# Editing an antibody Fv against a RelE/ParE family toxin

The binder covers an N-terminal strand of the target, the acidic face of the helix that follows, and parts of a second helix and a neighboring hairpin. The target is a type II toxin-antitoxin system RelE/ParE family toxin from Cytophagia. Every structure and effect here is computed by a prediction model rather than measured.

Target: MNSYQVVILKEAAVDLESSIDWYEQQKIGLGLNFLLEFEGIADWLGHNPFLCQESFLFIRKALFPNYPYSIFYAVDEIGFRAEIIAVLHQRINPDEIKKRINFL

Starting Fv: VH: EVQLVESGGGLVQPGGSLRLSCAASGFTFSRYYMHWVRQAPGKGLEWVASILAGRGSTSYADSVKGRFTISADTSKNTAYLQMNSLRAEDTAVYYCAREASELSGYGQLAYWGQGTLVTVSS VL: DIQMTQSPSSLSASVGDRVTITCRASQSSYLSFAWYQQKPGKAPKLLIYSFRKLQSGVPSRFSGSRSGTDFTLTISSLQPEDFATYYCQQARDDPYTFGQGTKVEIK

Folding the sequences together gives this model.
């Protein structure tokens, strides 16, 4: 079975680092749990890249089960990649995601 | 097979200029961050600059800002480091390195060249 | 800039010893933290990425861990090929920074 390569863009990695720090400041170990949950979702996306609903044009959204955060990603069908663009709190303005996408 | 080959090192006088090249093969060059990391003789590693080859997004260490320019030519699969106003403290082996994953730029330098020596001396 | 302080700067050990190298960062990092091994005259080699994950082809005697801003590289049973200099690295913020290095020497 061909799985998609999961790619974490630099900006999404910055999102993760900030979120992990914030949760770790709330409770020791909570940030690591956030990271582990992210990693499980990312692995699942590599095997199921099309199962999450589109948020808007070509961008799909996966929810964290236990955190008010979403993973935004695009699927590159030609290259067999799931590209994680952002990891954001559900209150964040979607325009942040558009800044990260190269549509040119 | 991923290969990175640096070239262009040599002896140069203070205030001089030199251009390093990193010829890349075995991967889709435009989709990776490429880095220059240097190591002065007997010293530790110092990150110098990075570029996302396909987009030209660059970043520099403070010690080289305004003097060094990183660039990439995707038609030649080659990254460059233009070094101007060279100083004795720029003497080092210069490595080029590639991130482990496409579009990632968070420090997983999985592939390295063998380095090219730059000596800045009178 | 995120500062990285390694300790010790050097150590002597015998084959079979458990070796621990510590890196203190001025700010924590998680997926943007890595450990490298370098032998004289060679380029660095990635050992550990995301502070704890073992790079492909690296022996399982190497491990990485974190407590707050303190990161640890452990070699559970030192082998002859492990005598090298080890560097920690963060890439959470530009500029990327490395620790000063820890030289592991044979006793």
């Amino acid at each position: 079975m061909n799985s998609y390569q999961v790619v974490i863009l630099k900006e999404a990695a910055v999102d993760l680092e900030s979120s992990i720090d914030w949760y770790e400041q709330q409770k020791i170990g909570l940030g690591l749990n956030f990271l582990l949950e992210f990693e499980g979702i990312a692995d699942w996306l590599g095997h199921n890249p099309f199962l999450c609903q589109e948020s808007f044009l070509f961008i799909r959204k996966a929810l964290f089960p236990n955190y008010p955060y979403s993973i935004f990603y695009a699927v590159d069908e030609i290259g067999f990649r799931a590209e994680i663009i952002a990891v954001l709190h559900q209150r964040i303005n979607p325009d942040e995601i558009k800044k990260r996408i190269n549509f040119l | 097979e991923v290969q990175l080959v640096e070239s262009g090192g040599g002896l140069v006088q203070p205030g001089g200029s030199l251009r390093l090249s990193c010829a890349a093969s075995g991967f889709t060059f435009s989709r990776y961050y490429m880095h220059w990391v240097r190591q002065a003789p007997g010293k530790g590693l110092e990150w110098v600059a990075s570029i996302l080859a396909g987009r030209g997004s660059t970043s520099y260490a403070d010690s080289v800002k305004g003097r060094f320019t990183i660039s990439a030519d995707t038609s030649k699969n080659t990254a460059y480091l233009q070094m101007n106003s060279l100083r004795a403290e720029d003497t080092a082996v210069y490595y080029c390195a590639r991130e482990a994953s496409e579009l990632s730029g968070y420090g997983q330098l999985a592939y390295w060249g063998q380095g090219t020596l730059v000596t800045v001396s009178s | 800039d995120i500062q990285m302080t390694q300790s010790p700067s050097s150590l002597s050990a015998s084959v079979g010893d458990r070796v621990t190298i510590t890196c203190r960062a001025s700010q924590s990092s998680y997926l943007s933290f890595a450990w490298y091994q370098q032998k004289p005259g060679k380029a660095p080699k990635l050992l550990i990425y995301s502070f704890r994950k073992l790079q492909s082809g690296v022996p399982s005697r190497f491990s990485g861990s974190r407590s707050g801003t303190d990161f640890t590289l452990t070699i559970s049973s030192l082998q002859p090929e492990d005598f090298a200099t080890y560097y920690c690295q963060q890439a959470r913020d530009d500029p990327y920074t490395f620790g000063q290095g820890t030289k592991v020497e044979i006793k």

Binder residues are marked HC (heavy chain) or LC (light chain), and unmarked residues are the target's. Numbering is sequential along each chain. Each variant is built on and compared with the working design, the best so far.

## 1. LC position 30

The edit is Y to F at LC position 30, in CDR-L1. Predicted outcome: a large loss of affinity. The tyrosine lies against E17 and I20, and its backbone hydrogen-bonds to E17. With phenylalanine, the binder finds no reliable placement. The hydroxyl may matter, though the starting contacts don't show why.

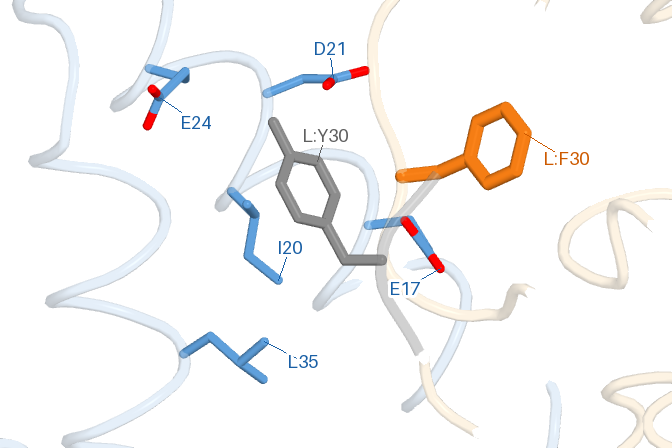
LC Y to F at position 30 near E17, I20 and D21, with the old side chain gray, the new one orange and target residues blue. Throughout, dashed lines are the polar contacts of just the one model drawn; the text follows the consensus of the predictions, so the two can differ.

## 2. LC position 30

With Y to L at LC position 30, predicted binding is much worse. The complex is again too uncertain to read. Neither a bare ring nor an aliphatic group replaces tyrosine, suggesting that hydrophobicity alone is insufficient on this acidic helix face.

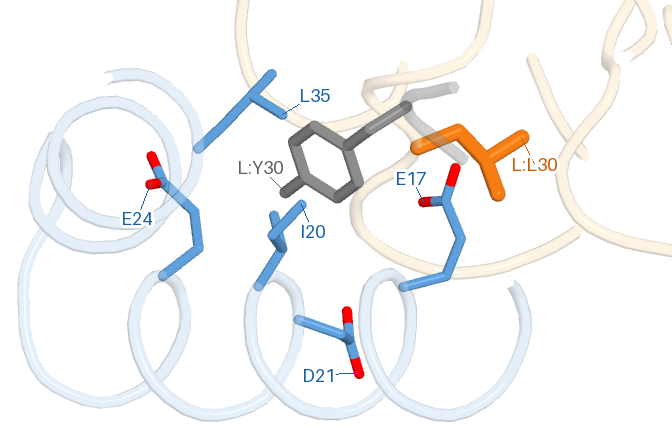
LC Y to L at position 30, near E17, I20 and D21.

## 3. HC position 105

G to T at HC position 105, in CDR-H3, appears to impair binding in the model. Glycine only grazes K10, and threonine makes no lasting contact. HC R31 gains a salt bridge to D76, but HC E102 loses its bridge to R81 and HC L103 leaves L9. A branched side chain may distort the loop.

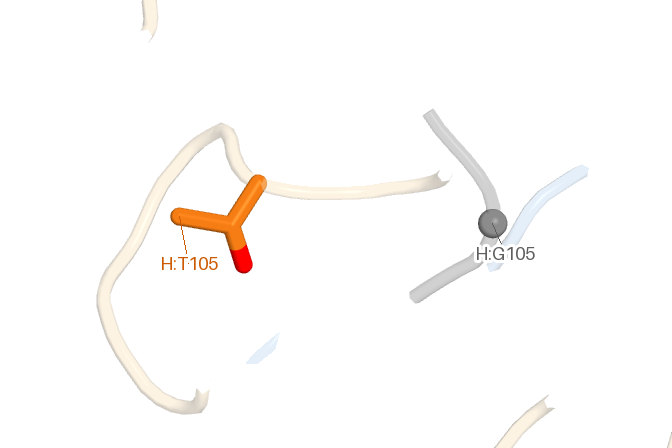
HC G to T at position 105, with no target residue close enough to draw.

## 4. LC position 93

With G replacing D at LC position 93, in CDR-L3, predicted binding is about level with the working design. Neither residue holds on to the target, so this charge seems dispensable. The edit is not kept.

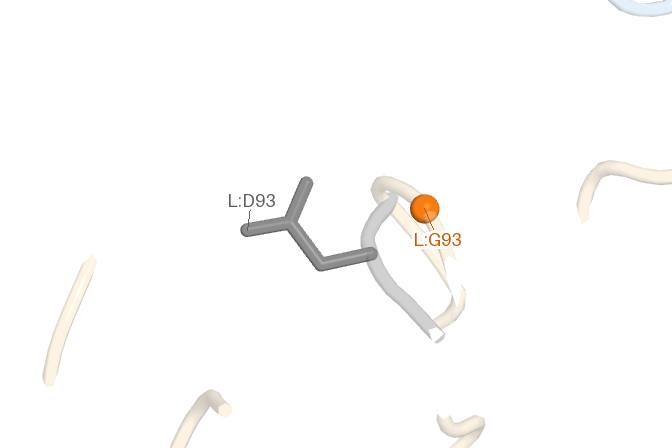
LC D to G at position 93, with no target residue close enough to draw.

## 5. HC positions 55, 103 and 104

The HC edits are R to G at position 55, L to I at position 103 and S to I at position 104. Predicted affinity goes down sharply. HC L103 rests on V7 and L9 and makes a backbone hydrogen bond with K10. HC I103 instead reaches V6, V7, I8, F38 and A42, while HC I104 meets F38 and E39. HC position 55 has no stable contact either way. Despite the new packing, LC S32 loses a hydrogen bond to E17. No single edit can be blamed.

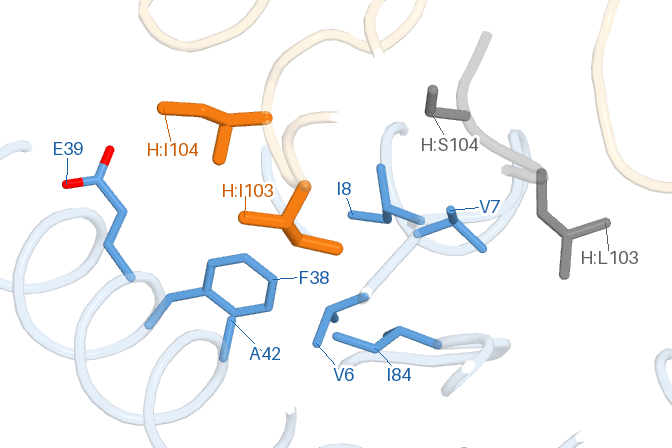
HC L to I at position 103 and S to I at position 104, near V7, F38 and E39.

## 6. LC position 29

S to G at LC position 29 leaves predicted binding far below the working design. Serine only brushes E17, yet without it no dependable complex emerges. Glycine may loosen CDR-L1, whose next residues grip E17.

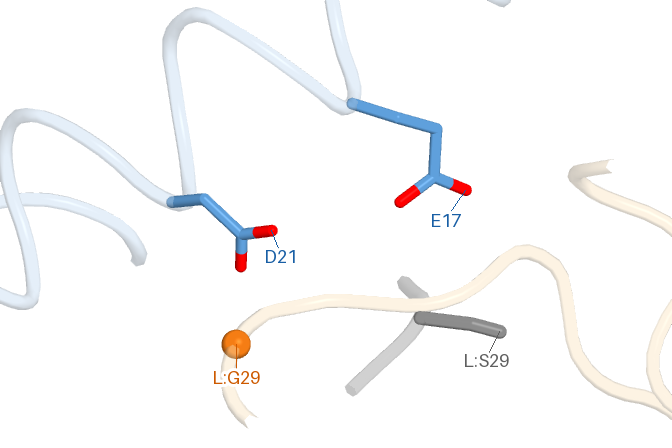
LC S to G at position 29, near E17 and D21.

## 7. HC positions 103 and 106, LC position 94

The edits are L to Y at HC position 103, Y to F at HC position 106 and D to Y at LC position 94. Predicted outcome: loss of affinity. HC Y103 keeps L9 and the K10 backbone bond but leaves V7. HC F106 still covers I8 and A13. LC Y94 gives up the salt bridge to K10, a plausible cost that this combination cannot isolate.

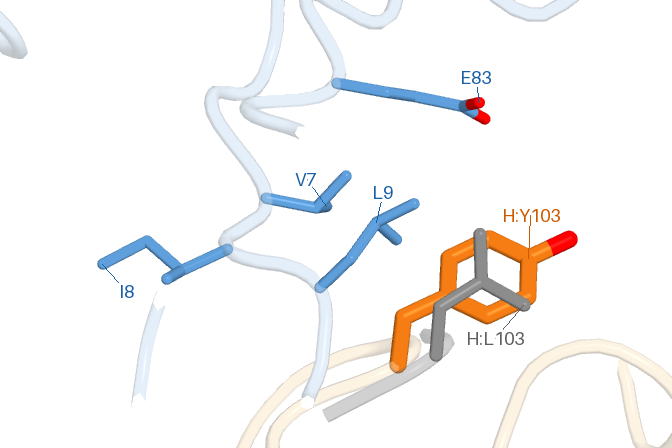
HC L to Y at position 103, near V7, I8 and L9.

## 8. HC position 105, LC positions 32 and 94

Under G to L at HC position 105, S to T at LC position 32 and D to I at LC position 94, predicted binding is much worse. The model cannot settle on a pose. The edits enlarge a loop glycine, crowd a serine bonded to E17 and remove the charge paired with K10. Any of these could contribute.

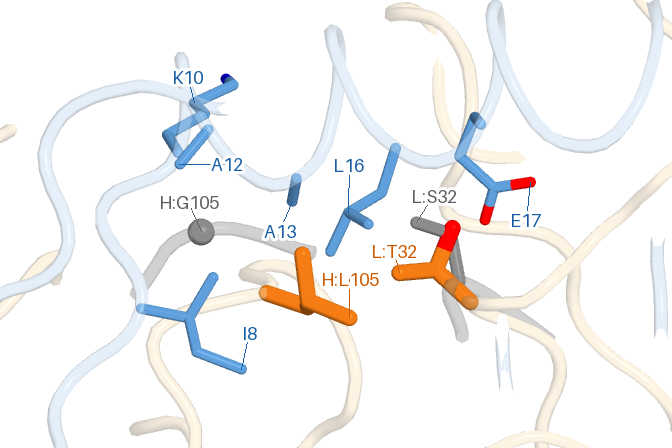
HC G to L at position 105 and LC S to T at position 32, near K10, A13 and E17.

## 9. HC positions 31 and 58, LC position 31

Together, R to W at HC position 31, T to I at HC position 58 and L to F at LC position 31 appear to improve predicted binding. In CDR-H1, HC R31 pairs with E83 but sits beside the like-charged R81. Tryptophan removes that presumed repulsion, lies against Q5 and R81, and hydrogen-bonds to the G79 backbone. LC F31 keeps leucine's contacts with A13, L16 and E17 and adds L35. HC position 58 stays off the target.

The pose also shifts: HC E102 loses R81, and HC L103 now sits on V6, V7, I8 and F38. Credit cannot be divided, and all three edits enter the working design.

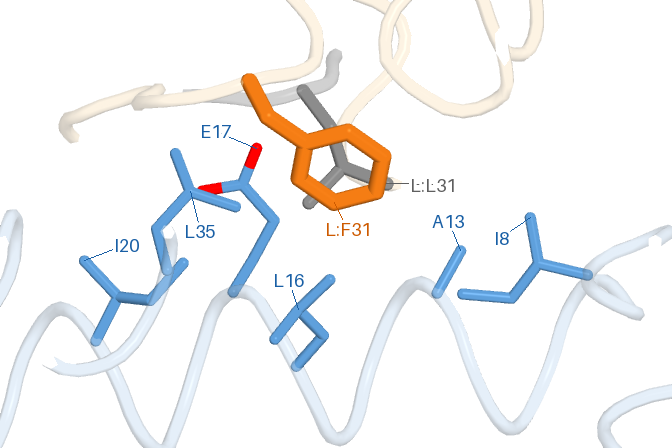
LC L to F at position 31, near A13, L16, E17 and L35.

## 10. LC position 29

With S to G at LC position 29 in this new background, the binder likely ranks far below the working design in predicted affinity. Serine's light touch on E17 gives way to glycine's on D21. LC Y30 loses its backbone bond to E17, and LC F31 slips off L16 and E17. This fits serine supporting the loop's shape.

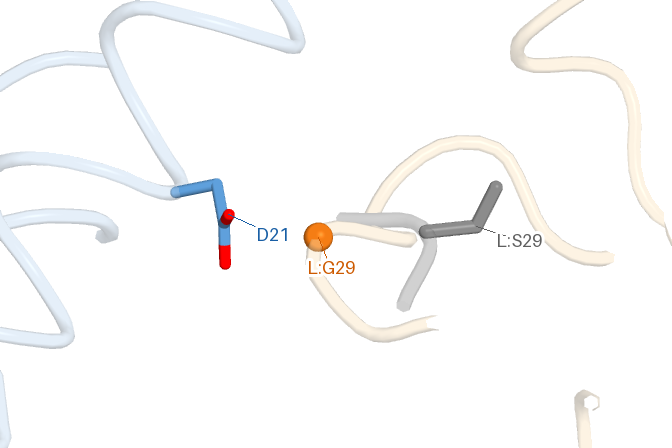
LC S to G at position 29, near D21.

## 11. HC position 106

Predicted affinity for Y to T at HC position 106 goes down. The ring covers I8 and A13, whereas threonine scarcely reaches I8. HC Y33 also loses its bond to the K10 backbone. Threonine is probably too short for this nonpolar patch.

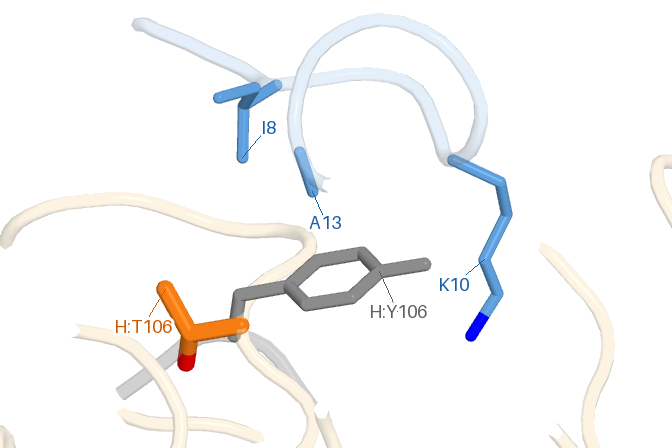
HC Y to T at position 106, near I8, K10 and A13.

## 12. LC position 92

R to Y at LC position 92, in CDR-L3, brings predicted binding down against the working design. Arginine lies along E17 and forms a salt bridge with D21. Tyrosine meets V14 and E17 and hydrogen-bonds to S18, which apparently cannot replace the charge pair. LC Y30 also loses contact with I20 and its backbone bond to E17.

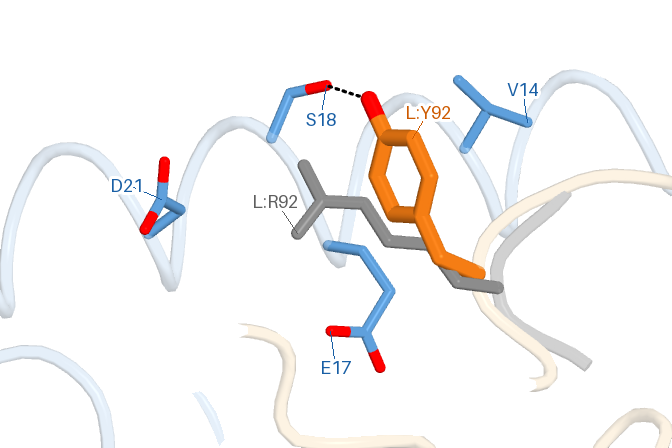
LC R to Y at position 92, near V14, E17, S18 and D21.

## 13. LC position 92

The edit is R to I at LC position 92. Predicted outcome: loss of affinity. Isoleucine still touches E17 but cannot pair with D21. Both neutral replacements fall short, suggesting that this acidic spot prefers a positive charge.

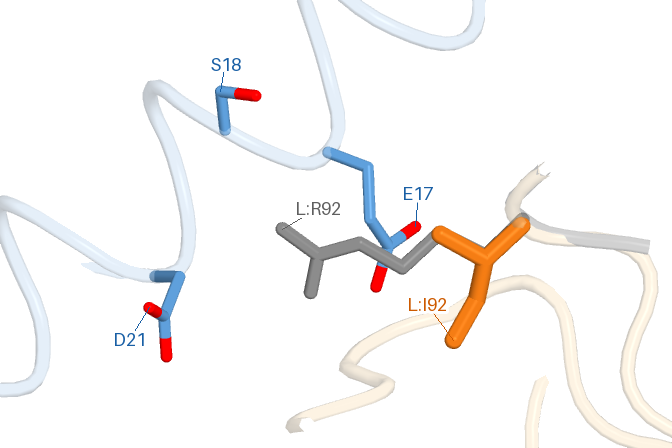
LC R to I at position 92, near E17, S18 and D21.

## 14. HC position 103

Under L to W at HC position 103, predicted binding is better. Tryptophan retains V6, V7, I8 and F38 and extends to L16, E39 and A42. The broad ring probably fills the largely hydrophobic groove between strand and helices more completely. It joins the working design.

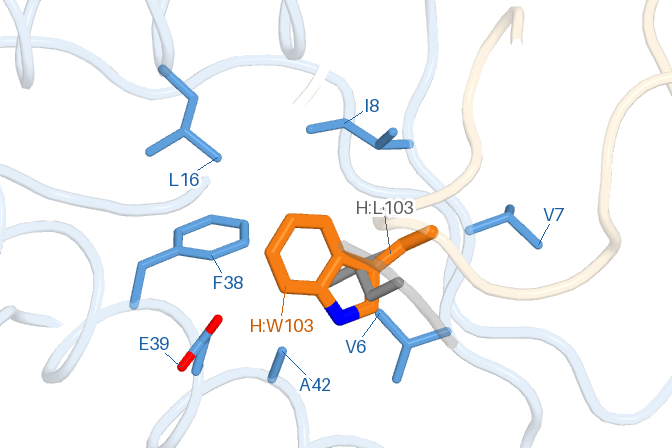
HC L to W at position 103, near V6, I8, L16, F38 and A42.

## 15. LC position 52

R to N at LC position 52, in CDR-L2, appears to leave predicted binding about unchanged. A salt bridge to E39 disappears and asparagine adds nothing, perhaps tolerated because LC K53 also pairs with E39. The working design keeps arginine.

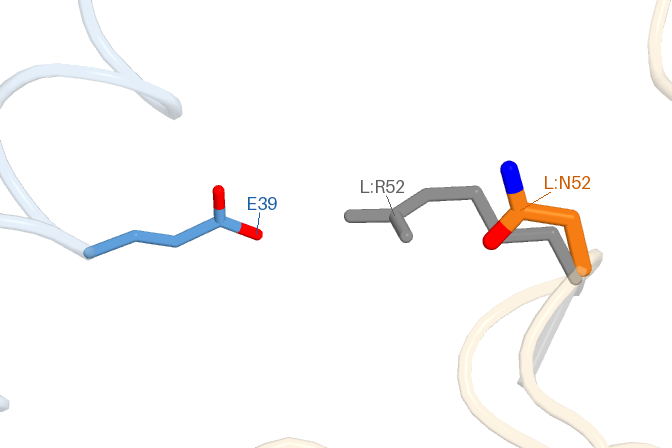
LC R to N at position 52, near E39.

## 16. HC position 33

With Y to F at HC position 33, in CDR-H1, the binder is predicted to rank below the working design. Tyrosine leans on K10 and hydrogen-bonds to its backbone, while phenylalanine only skims I8 and K10. The hydroxyl probably anchors the ring.

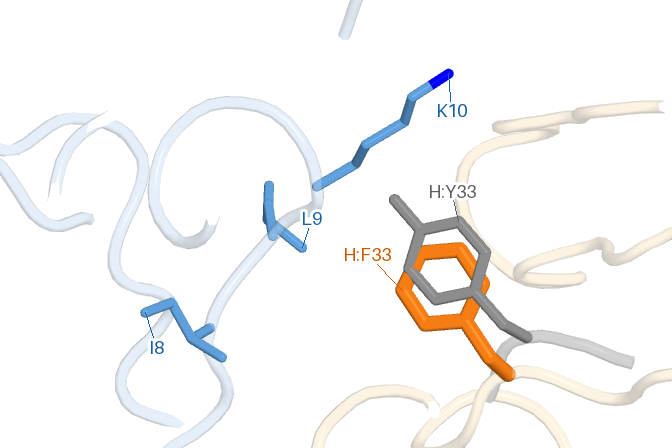
HC Y to F at position 33, near I8, L9 and K10.

## 17. HC position 101

Predicted affinity for S to G at HC position 101, in CDR-H3, goes up. A backbone hydrogen bond to Q5 gives way to glancing contact with Q5, V6 and V7. However, HC W103 gains a backbone-to-backbone bond with V6 and reaches L35. Glycine's flexibility may let the tryptophan seat more deeply. The edit is carried forward.

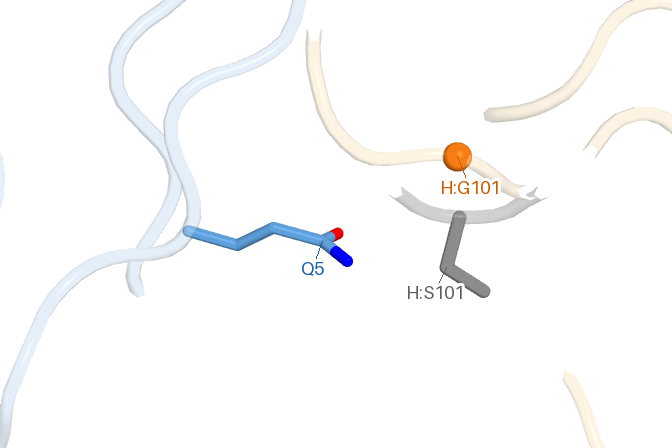
HC S to G at position 101, near Q5.

## 18. HC position 52

L to Y at HC position 52, in CDR-H2, leaves predicted binding roughly flat against the working design. Leucine hardly reaches L9, while tyrosine rests on it and hydrogen-bonds to R81 and E83. These contacts don't explain the lack of gain, and the edit is not kept.

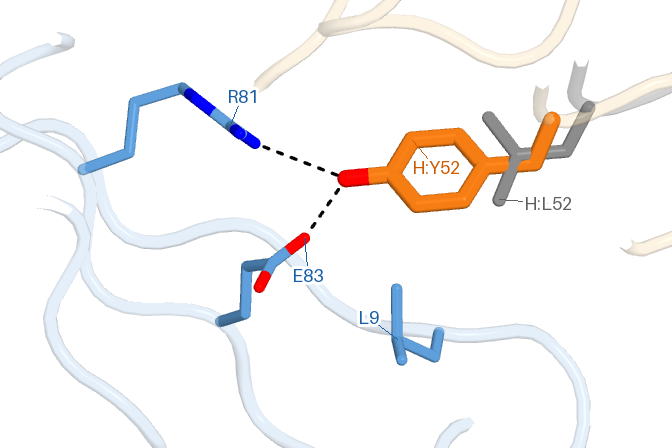
HC L to Y at position 52, near L9, R81 and E83.

## What the predictions favor

Variant 17 is the best overall, with a confidently modelled interface and far better predicted binding than the start. It carries HC W31, I58, G101 and W103, plus LC F31.

Final Fv: VH: EVQLVESGGGLVQPGGSLRLSCAASGFTFSWYYMHWVRQAPGKGLEWVASILAGRGSISYADSVKGRFTISADTSKNTAYLQMNSLRAEDTAVYYCAREAGEWSGYGQLAYWGQGTLVTVSS VL: DIQMTQSPSSLSASVGDRVTITCRASQSSYFSFAWYQQKPGKAPKLLIYSFRKLQSGVPSRFSGSRSGTDFTLTISSLQPEDFATYYCQQARDDPYTFGQGTKVEIK

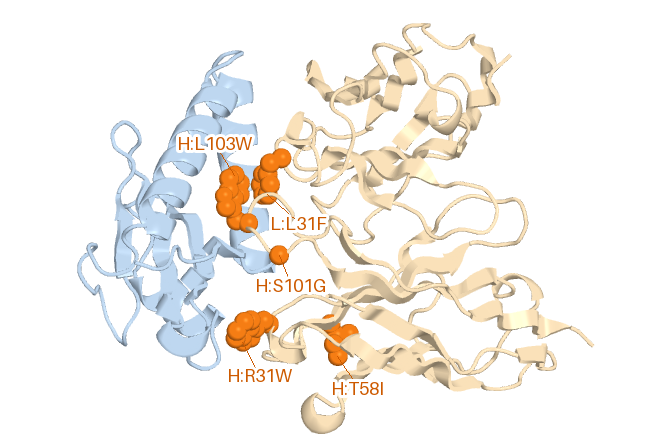
The final complex, with the target pale blue, the binder pale orange and side chains changed from the start as orange spheres.

The predictions favor a large aromatic at HC position 103, in the groove lined by V6, I8, L16, L35 and F38, with glycine at HC position 101. HC Y106 covers I8 and A13. HC W31 against R81 and LC F31 against L16 also fit, though they are only tested together.

On the acidic helix, the predictions favor LC Y30, with CDR-L1 hydrogen-bonding to E17 and LC R92 pairing with D21. At K10 they favor the hydroxyl of HC Y33 and, less certainly, the charge of LC D94.

Avoid stripping the hydroxyl from LC Y30 or HC Y33, neutralizing LC R92, shrinking HC Y106, enlarging HC G105 or putting glycine at LC position 29. LC positions 52 and 93 and HC position 52 tolerate the replacements tried, without predicted gain.